The target is a DUF2281 domain-containing protein from Dyella.

Target sequence: MDQDALYTKAVRLREILNDLSPSSEAAQTLLAAIGPLLERAISREVSAPLERHMPGGHMVWVEESLRDFPELEEAYAQFQNEILGGR

Starting antibody Fv, with heavy (HC) and light (LC) chains each numbered sequentially: VH: EVQLVQSGAEVKKPGASVKVSCKASGYTFTSYYIYWVRQAPGQGLEWIGEIKPSTGATNFNEKFKSRATLTVDTSTSTAYLELSSLRSEDTAVYYCARLSGDDYWGQGTLVTVSS VL: DIQMTQSPSSLSASVGDRVTITCKASQNIIKFLAWFQQKPGKAPKGLIYSANKLFSGVPSRFSGSGSGTDFTLTISSLQPEDFATYYCQQVFESPYTFGQGTKVEIK

This is the structural model for those sequences.
Amino acid sequence: MDQDALYTKAVRLREILNDLSPSSEAAQTLLAAIGPLLERAISREVSAPLERHMPGGHMVWVEESLRDFPELEEAYAQFQNEILGGR
Amino acid sequence: EVQLVQSGAEVKKPGASVKVSCKASGYTFTSYYIYWVRQAPGQGLEWIGEIKPSTGATNFNEKFKSRATLTVDTSTSTAYLELSSLRSEDTAVYYCARLSGDDYWGQGTLVTVSS
Amino acid sequence: DIQMTQSPSSLSASVGDRVTITCKASQNIIKFLAWFQQKPGKAPKGLIYSANKLFSGVPSRFSGSGSGTDFTLTISSLQPEDFATYYCQQVFESPYTFGQGTKVEIK
Repeated sequence: MDQDALYTKAVRLREILNDLSPSSEAAQTLLAAIGPLLERAISREVSAPLERHMPGGHMVWVEESLRDFPELEEAYAQFQNEILGGR
Repeated sequence: EVQLVQSGAEVKKPGASVKVSCKASGYTFTSYYIYWVRQAPGQGLEWIGEIKPSTGATNFNEKFKSRATLTVDTSTSTAYLELSSLRSEDTAVYYCARLSGDDYWGQGTLVTVSS
Repeated sequence: DIQMTQSPSSLSASVGDRVTITCKASQNIIKFLAWFQQKPGKAPKGLIYSANKLFSGVPSRFSGSGSGTDFTLTISSLQPEDFATYYCQQVFESPYTFGQGTKVEIK
């Protein structure tokens, strides 16, 4: 797990979610689920890869209102892959 | 119309493997997750895992992770579940599903594990 | 793993009755909850996703409510075709666990 890559991907994902949240209840719900993890990653406080997929992956894939934002899906996937240790 | 058509029933002995297919039609196969769920006779539903067809990325119930393999063949729009080291408690109907604002399910595949 | 507990395990009701089924999560799952209907010998059918949003084609007599740990599926006026078993499922954290089911029998 690369701490600089994790930081960059966390910042990107947080930016997208913050931009969507004023107009998307689904984005607000996702931010509530993973926001604390994003802040830990940005603060470089994630010391080991996660053992499980992070919350919200199902919502990113099945929620019709979020499927219109492919950059969200990509940013979510990139951050999750990094925090799982590159898998 | 969207369809998920699963392979036929299987009878297996303990220790064997089974591979269940789920052929999708009527939509862009790579745009949606394929979800796998099973149901033992007279029992509730149990989530096995899911796969993103465009990348092959998977997420498993840890209970099955050492014995289950999820794959796709995008050229035939088909998803596969392989479960190895079968036990009698693996006897169940196995379902594939595509879930979004609309939900579609395969018809189910009965896998019976008996001596 | 997050445990999902449904109440009641079974019920009998008459056509036209208002039916309420509850589902409790062992931890906060926000709104990451779905409801499914299953008839004997058939695949499950999605009713509700994200706690309160209807899947396409689901009759408006079905509704979902709740957030956090306590969730409710309501059938406002029970119909004969609503005889089935109902399951909740959390989709917050893998493994995505189901409740044990609620069997609804129509008198």

All structures and outcomes here come from computation, and none has been measured experimentally.

## Candidate 1

HC S100R replaces a CDR-H3 serine that hydrogen-bonds to target Glu64, and LC I30V shortens a CDR-L1 isoleucine resting on target Ala32 and Ala33. Predicted binding is weaker than for the starting design.

HC Arg100 forms a salt bridge with Glu64 and bonds to the target's Trp61 backbone, but sits near the like charge of target Arg67. HC Gly101 loses its backbone bond to Glu64, and LC Val30 retains only Ala33. Either substitution could be responsible.

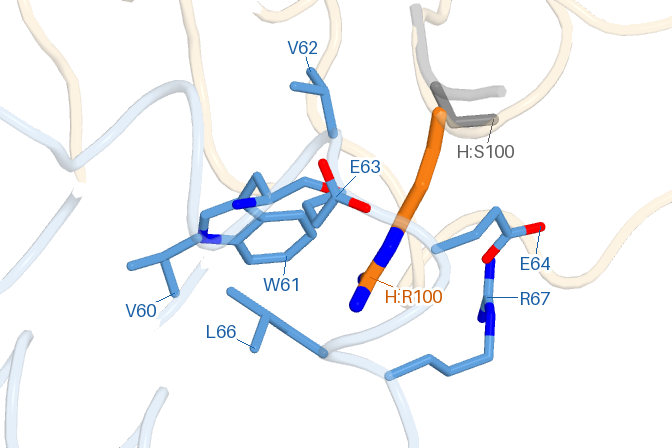
HC S100R near target Trp61, Val62, Glu64 and Arg67, with the old side chain gray, the new one orange and target residues blue. These views use one predicted model apiece and draw its polar contacts as dashes; only those that persist from model to model count as bonds in the text.

## Candidate 2

HC Y35F removes the hydroxyl from a ring lying against target His58, while LC I30L reshapes the side chain on target Ala32 and Ala33. Predicted affinity is essentially unchanged, and the starting design remains the running best.

Both new residues keep the old contacts, suggesting that these spots depend more on nonpolar surface than on the hydroxyl or exact branching.

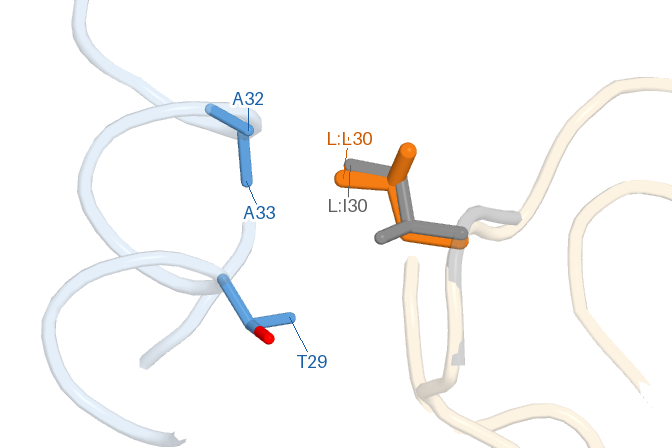
LC I30L beside target Thr29, Ala32 and Ala33.

## Candidate 3

HC Y33K puts lysine in place of a CDR-H1 tyrosine that leans on target Trp61. This candidate comes out ahead in the prediction and becomes the running best.

HC Lys33 also lies against Trp61, so the contacts alone do not explain the gain. A positive charge may suit both the tryptophan's electron-rich ring and the acidic residues in this region.

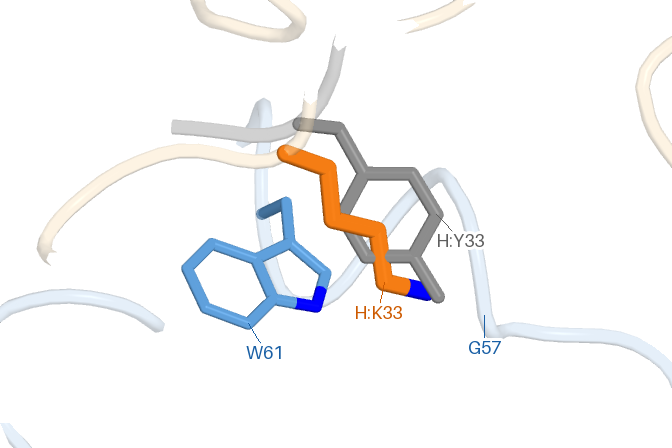
HC Y33K with target Gly57 and Trp61.

## Candidate 4

This candidate combines HC S31A and S100D with LC I30L and E93Q. HC Ser31 bonds through its backbone to target Arg67, and HC Ser100 now only grazes target Trp61 and Val62. LC Ile30 covers the two target alanines, and LC Glu93 pairs with target Arg52. Predicted affinity falls.

HC Ala31 keeps the backbone bond, HC Asp100 makes only glancing contact, and LC Leu30 adds target Thr29. LC Gln93 still touches Arg52 but, being neutral, forms no salt bridge. That is a plausible cost, though it is not tested alone.

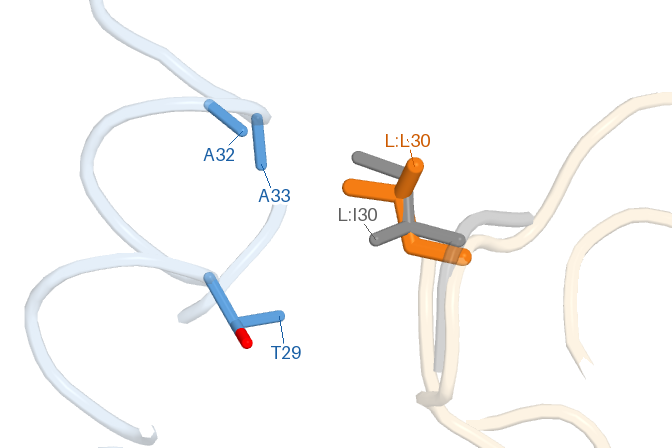
LC I30L against target Thr29, Ala32 and Ala33.

## Candidate 5

HC S100H places a ring where serine just brushes target Trp61 and Val62. Predicted binding is much weaker.

HC His100 bonds to the backbone of both residues and presses against target Val62, Glu64 and Arg67. These added contacts do not explain the drop. Perhaps the site accommodates a bulky polar group only at a cost, which would also fit the earlier arginine.

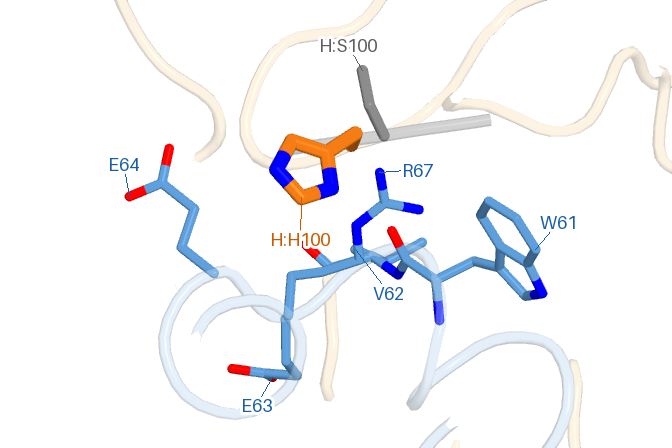
HC S100H among target Trp61, Val62, Glu63, Glu64 and Arg67.

## Candidate 6

The substitutions are LC F32L, S50N, S94E and P95V. LC Phe32 spans target Thr29, Ala33, Gly56 and Met59, and LC Ser50 hydrogen-bonds to target Glu63. The LC Ser94 backbone bonds to target Arg52, which LC Pro95 skims. The candidate comes out behind in the prediction.

LC Asn50, Glu94 and Val95 preserve those interactions, and new contacts appear at LC Glu94 and Phe92. However, LC Leu32 gives up Ala33 and Gly56, while LC Tyr49 and Lys53 lose their packing around Glu63. Losing the broad aromatic ring may contribute.

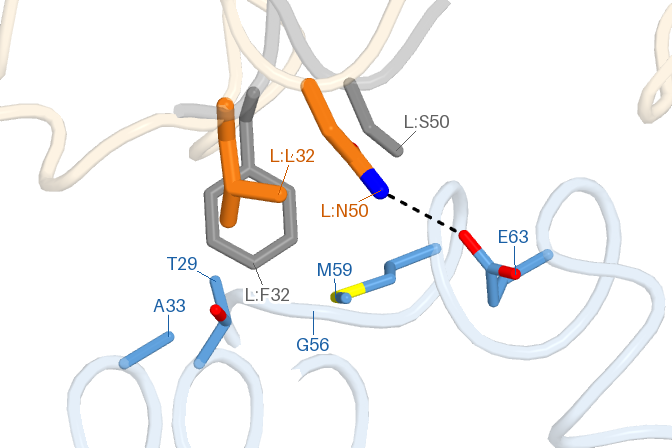
LC F32L and S50N with target Thr29, Ala33, Gly56, Met59 and Glu63.

## Candidate 7

HC K52Y exchanges a CDR-H2 lysine that lies along target Trp61 and forms a salt bridge with target Glu73. Predicted affinity falls.

HC Tyr52 maintains the Trp61 contact but has no charge to offer Glu73. The missing salt bridge is the likely reason.

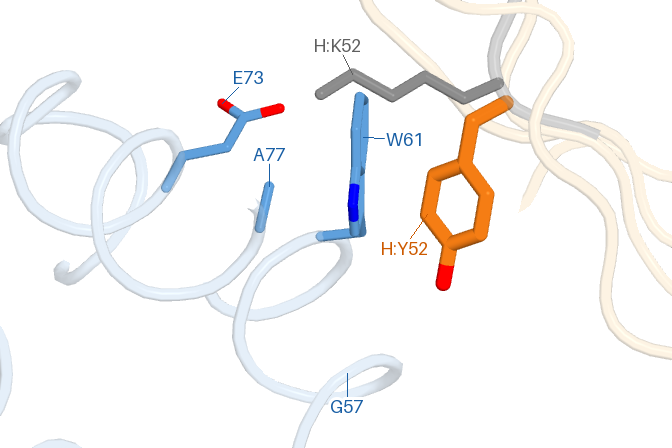
HC K52Y near target Gly57, Trp61, Glu73 and Ala77.

## Candidate 8

HC L99Y alters a CDR-H3 leucine touching target His58, Trp61 and Val62, and LC F92L alters a CDR-L3 phenylalanine resting on target Pro55. Predicted binding is stronger, making this the running best.

HC Tyr99 keeps His58 and Val62 but leaves Trp61. LC Leu92 stays on Pro55 and adds a backbone-to-backbone bond with target Gly56. Nearby, LC Tyr96 meets His58, and LC Glu93 shifts its packing from target Arg52 to Pro55. A closer fit along this stretch seems likely, but neither substitution can be credited alone.

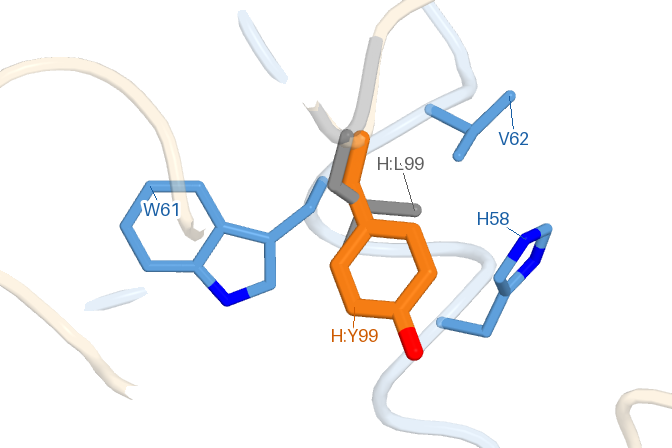
HC L99Y beside target His58, Trp61 and Val62.

## Candidate 9

LC I30N introduces a polar amide where isoleucine covers target Ala32 and Ala33. Predicted affinity falls sharply.

The complex cannot be modelled reliably, so the new contacts are unknown. Alanine side chains offer an amide no hydrogen-bond partner, and this helical patch probably favors a hydrophobic neighbor.

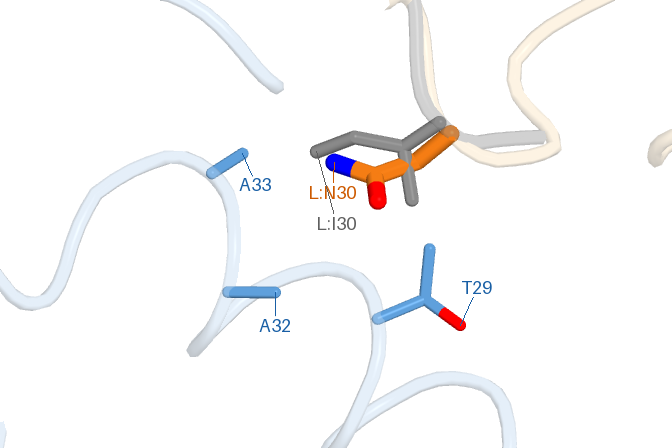
LC I30N, overlaid on the earlier design's pose, with target Thr29, Ala32 and Ala33.

## Candidate 10

HC T55D, G101S and D103S arrive with LC F55Y. Among the old residues, only HC Gly101 consistently touches the target, through a backbone bond to Val62. The prediction puts this candidate ahead, and it becomes the running best.

HC Ser101 hydrogen-bonds to target Glu64, and HC Asn59 gains a bond to target His53. The other substituted positions still make no lasting contact. A hydroxyl suits a carboxylate well, although indirect effects from the accompanying substitutions may also matter.

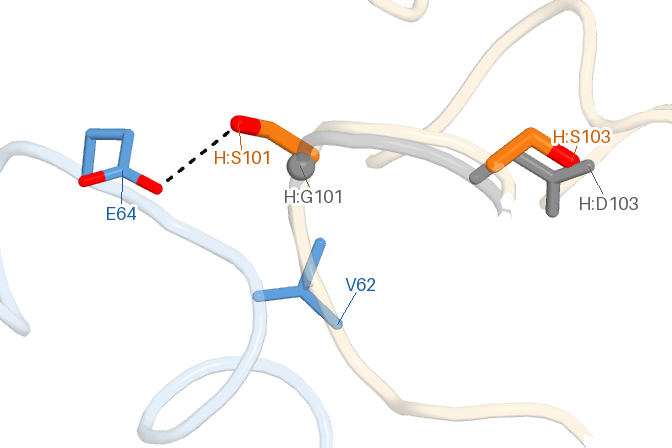
HC G101S and D103S with target Val62 and Glu64.

## Candidate 11

HC Y32K and S100G are combined with LC Y49R and Y96P. HC Tyr32 lies against target Arg67, LC Tyr49 against target Val62 and Glu63, and LC Tyr96 against target His58. HC Ser100 lightly touches target Trp61 and Val62. The candidate lands far behind in the prediction.

No trustworthy arrangement of the complex emerges. Removing these rings together probably strips away much of the contact surface, and glycine and proline may disturb the loops, but the effects cannot be separated.

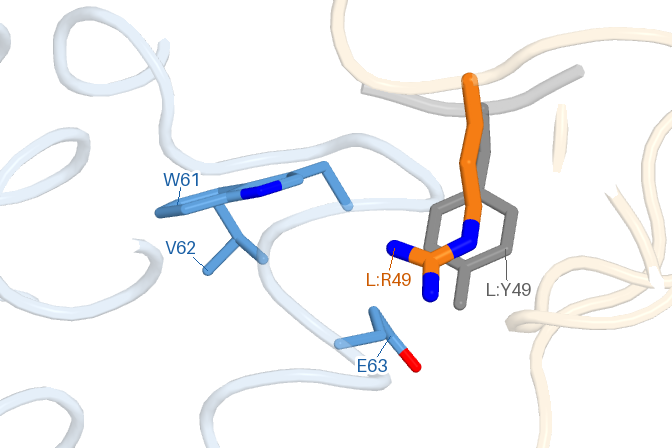
LC Y49R near target Trp61, Val62 and Glu63.

## Candidate 12

LC I30Q changes the isoleucine on target Ala32 and Ala33. LC L92M changes the leucine that touches target Pro55 and bonds to the target's Gly56 backbone. Predicted binding is weaker.

LC Gln30 bonds to the backbone of target Thr29 but loses Ala32, and LC Met92 keeps Pro55 without the Gly56 bond. HC Tyr99 and LC Phe32 also lose some packing. The result fits a hydrophobic preference at LC position 30, though the methionine may share the cost.

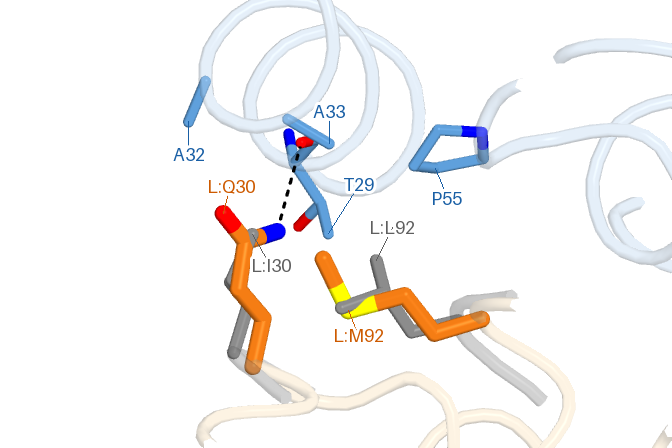
LC I30Q and L92M with target Thr29, Ala32, Ala33 and Pro55.

## Candidate 13

HC K33Y restores the original tyrosine where lysine lies against target Trp61. Predicted affinity drops steeply.

HC Tyr33 still contacts Trp61, while HC Asn59 loses its bond to target His53. Lysine is thus favored in two different backgrounds, possibly for its charge or because its flexibility lets neighboring residues settle.

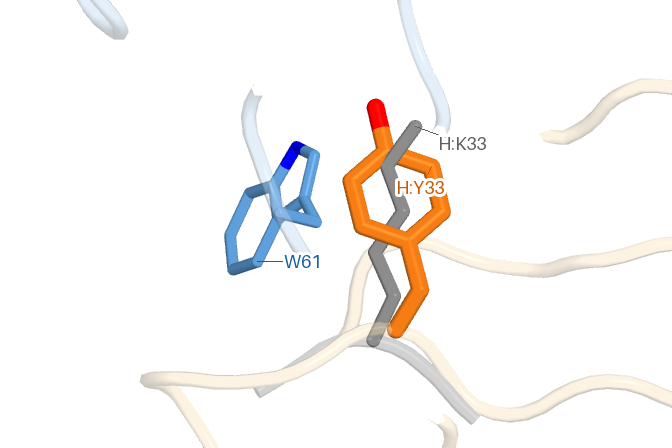
HC K33Y beside target Trp61.

## Candidate 14

HC N59Q lengthens the asparagine that touches and hydrogen-bonds to target His53, and LC Y96S removes the ring against target His58. Binding is predicted to be much weaker.

HC Gln59 touches His53 without bonding, LC Ser96 has no stable contact, and LC Glu93 leaves target Pro55. The longer amide may be misaligned and the serine too short, so both histidines lose an interaction.

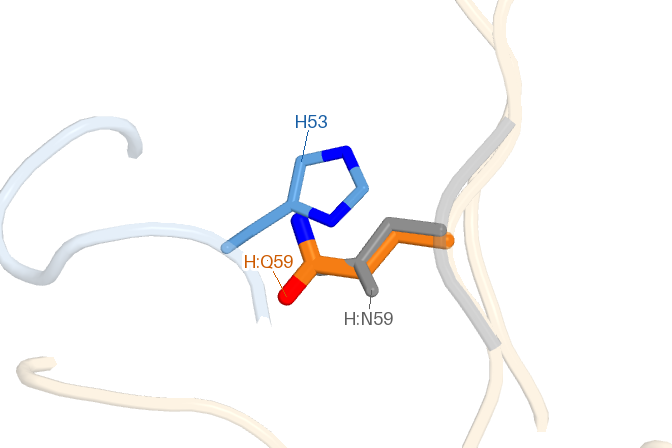
HC N59Q beside target His53.

## Candidate 15

HC T58K replaces a threonine that only skims target His53. The prediction is about level, and the substitution is not carried forward.

HC Lys58 makes the same marginal contact, suggesting that this side chain contributes little.

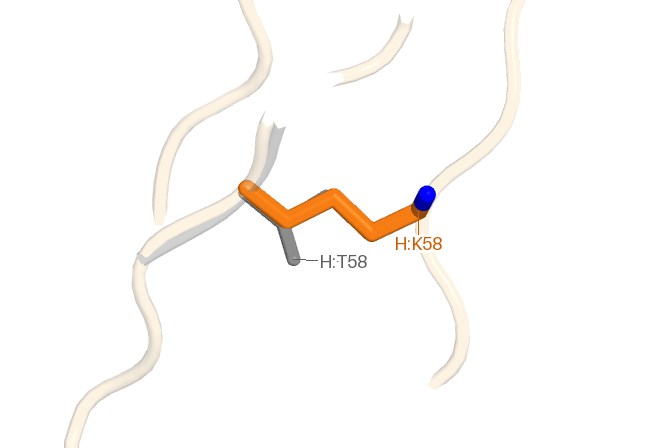
HC T58K, with no target residue close enough to be drawn.

## What the predictions favor

Candidate 10 is the overall best, with a confidently modelled interface and much stronger predicted binding than the start. It carries HC Y33K, T55D, L99Y, G101S and D103S, plus LC F55Y and F92L.

Final sequence: VH: EVQLVQSGAEVKKPGASVKVSCKASGYTFTSYKIYWVRQAPGQGLEWIGEIKPSDGATNFNEKFKSRATLTVDTSTSTAYLELSSLRSEDTAVYYCARYSSDSYWGQGTLVTVSS VL: DIQMTQSPSSLSASVGDRVTITCKASQNIIKFLAWFQQKPGKAPKGLIYSANKLYSGVPSRFSGSGSGTDFTLTISSLQPEDFATYYCQQVLESPYTFGQGTKVEIK

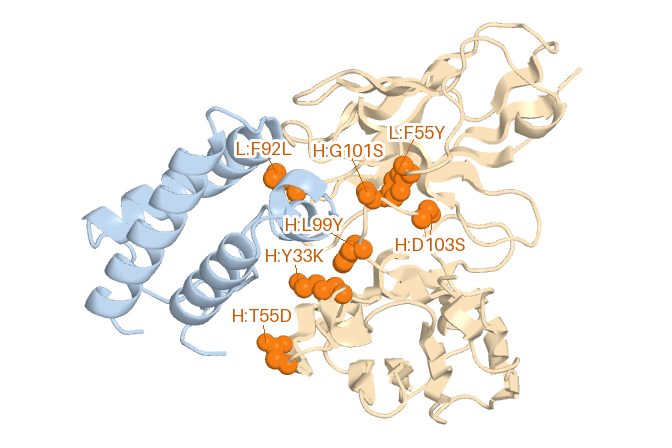
The final complex, with the target pale blue, the binder pale orange and side chains that differ from the start as orange spheres.

Single substitutions give the clearest guidance. The predictions favor lysine over tyrosine at HC positions 33 and 52, beside target Trp61 and Glu73. They also favor a hydrophobic residue at LC position 30, over target Ala32 and Ala33, and serine over histidine at HC position 100.

Combined substitutions suggest, less firmly, keeping aromatic rings at HC Tyr32 and Tyr99 and at LC Phe32, Tyr49 and Tyr96, with LC Leu92 on target Pro55. They also support short polar partners, HC Asn59 for target His53 and HC Ser101 for target Glu64, and the charge of LC Glu93 opposite target Arg52.

The predictions argue against polar groups on the alanine patch, bulk at HC position 100, and giving up established salt bridges or aromatic contacts. Extra contacts alone are no assurance of stronger predicted binding.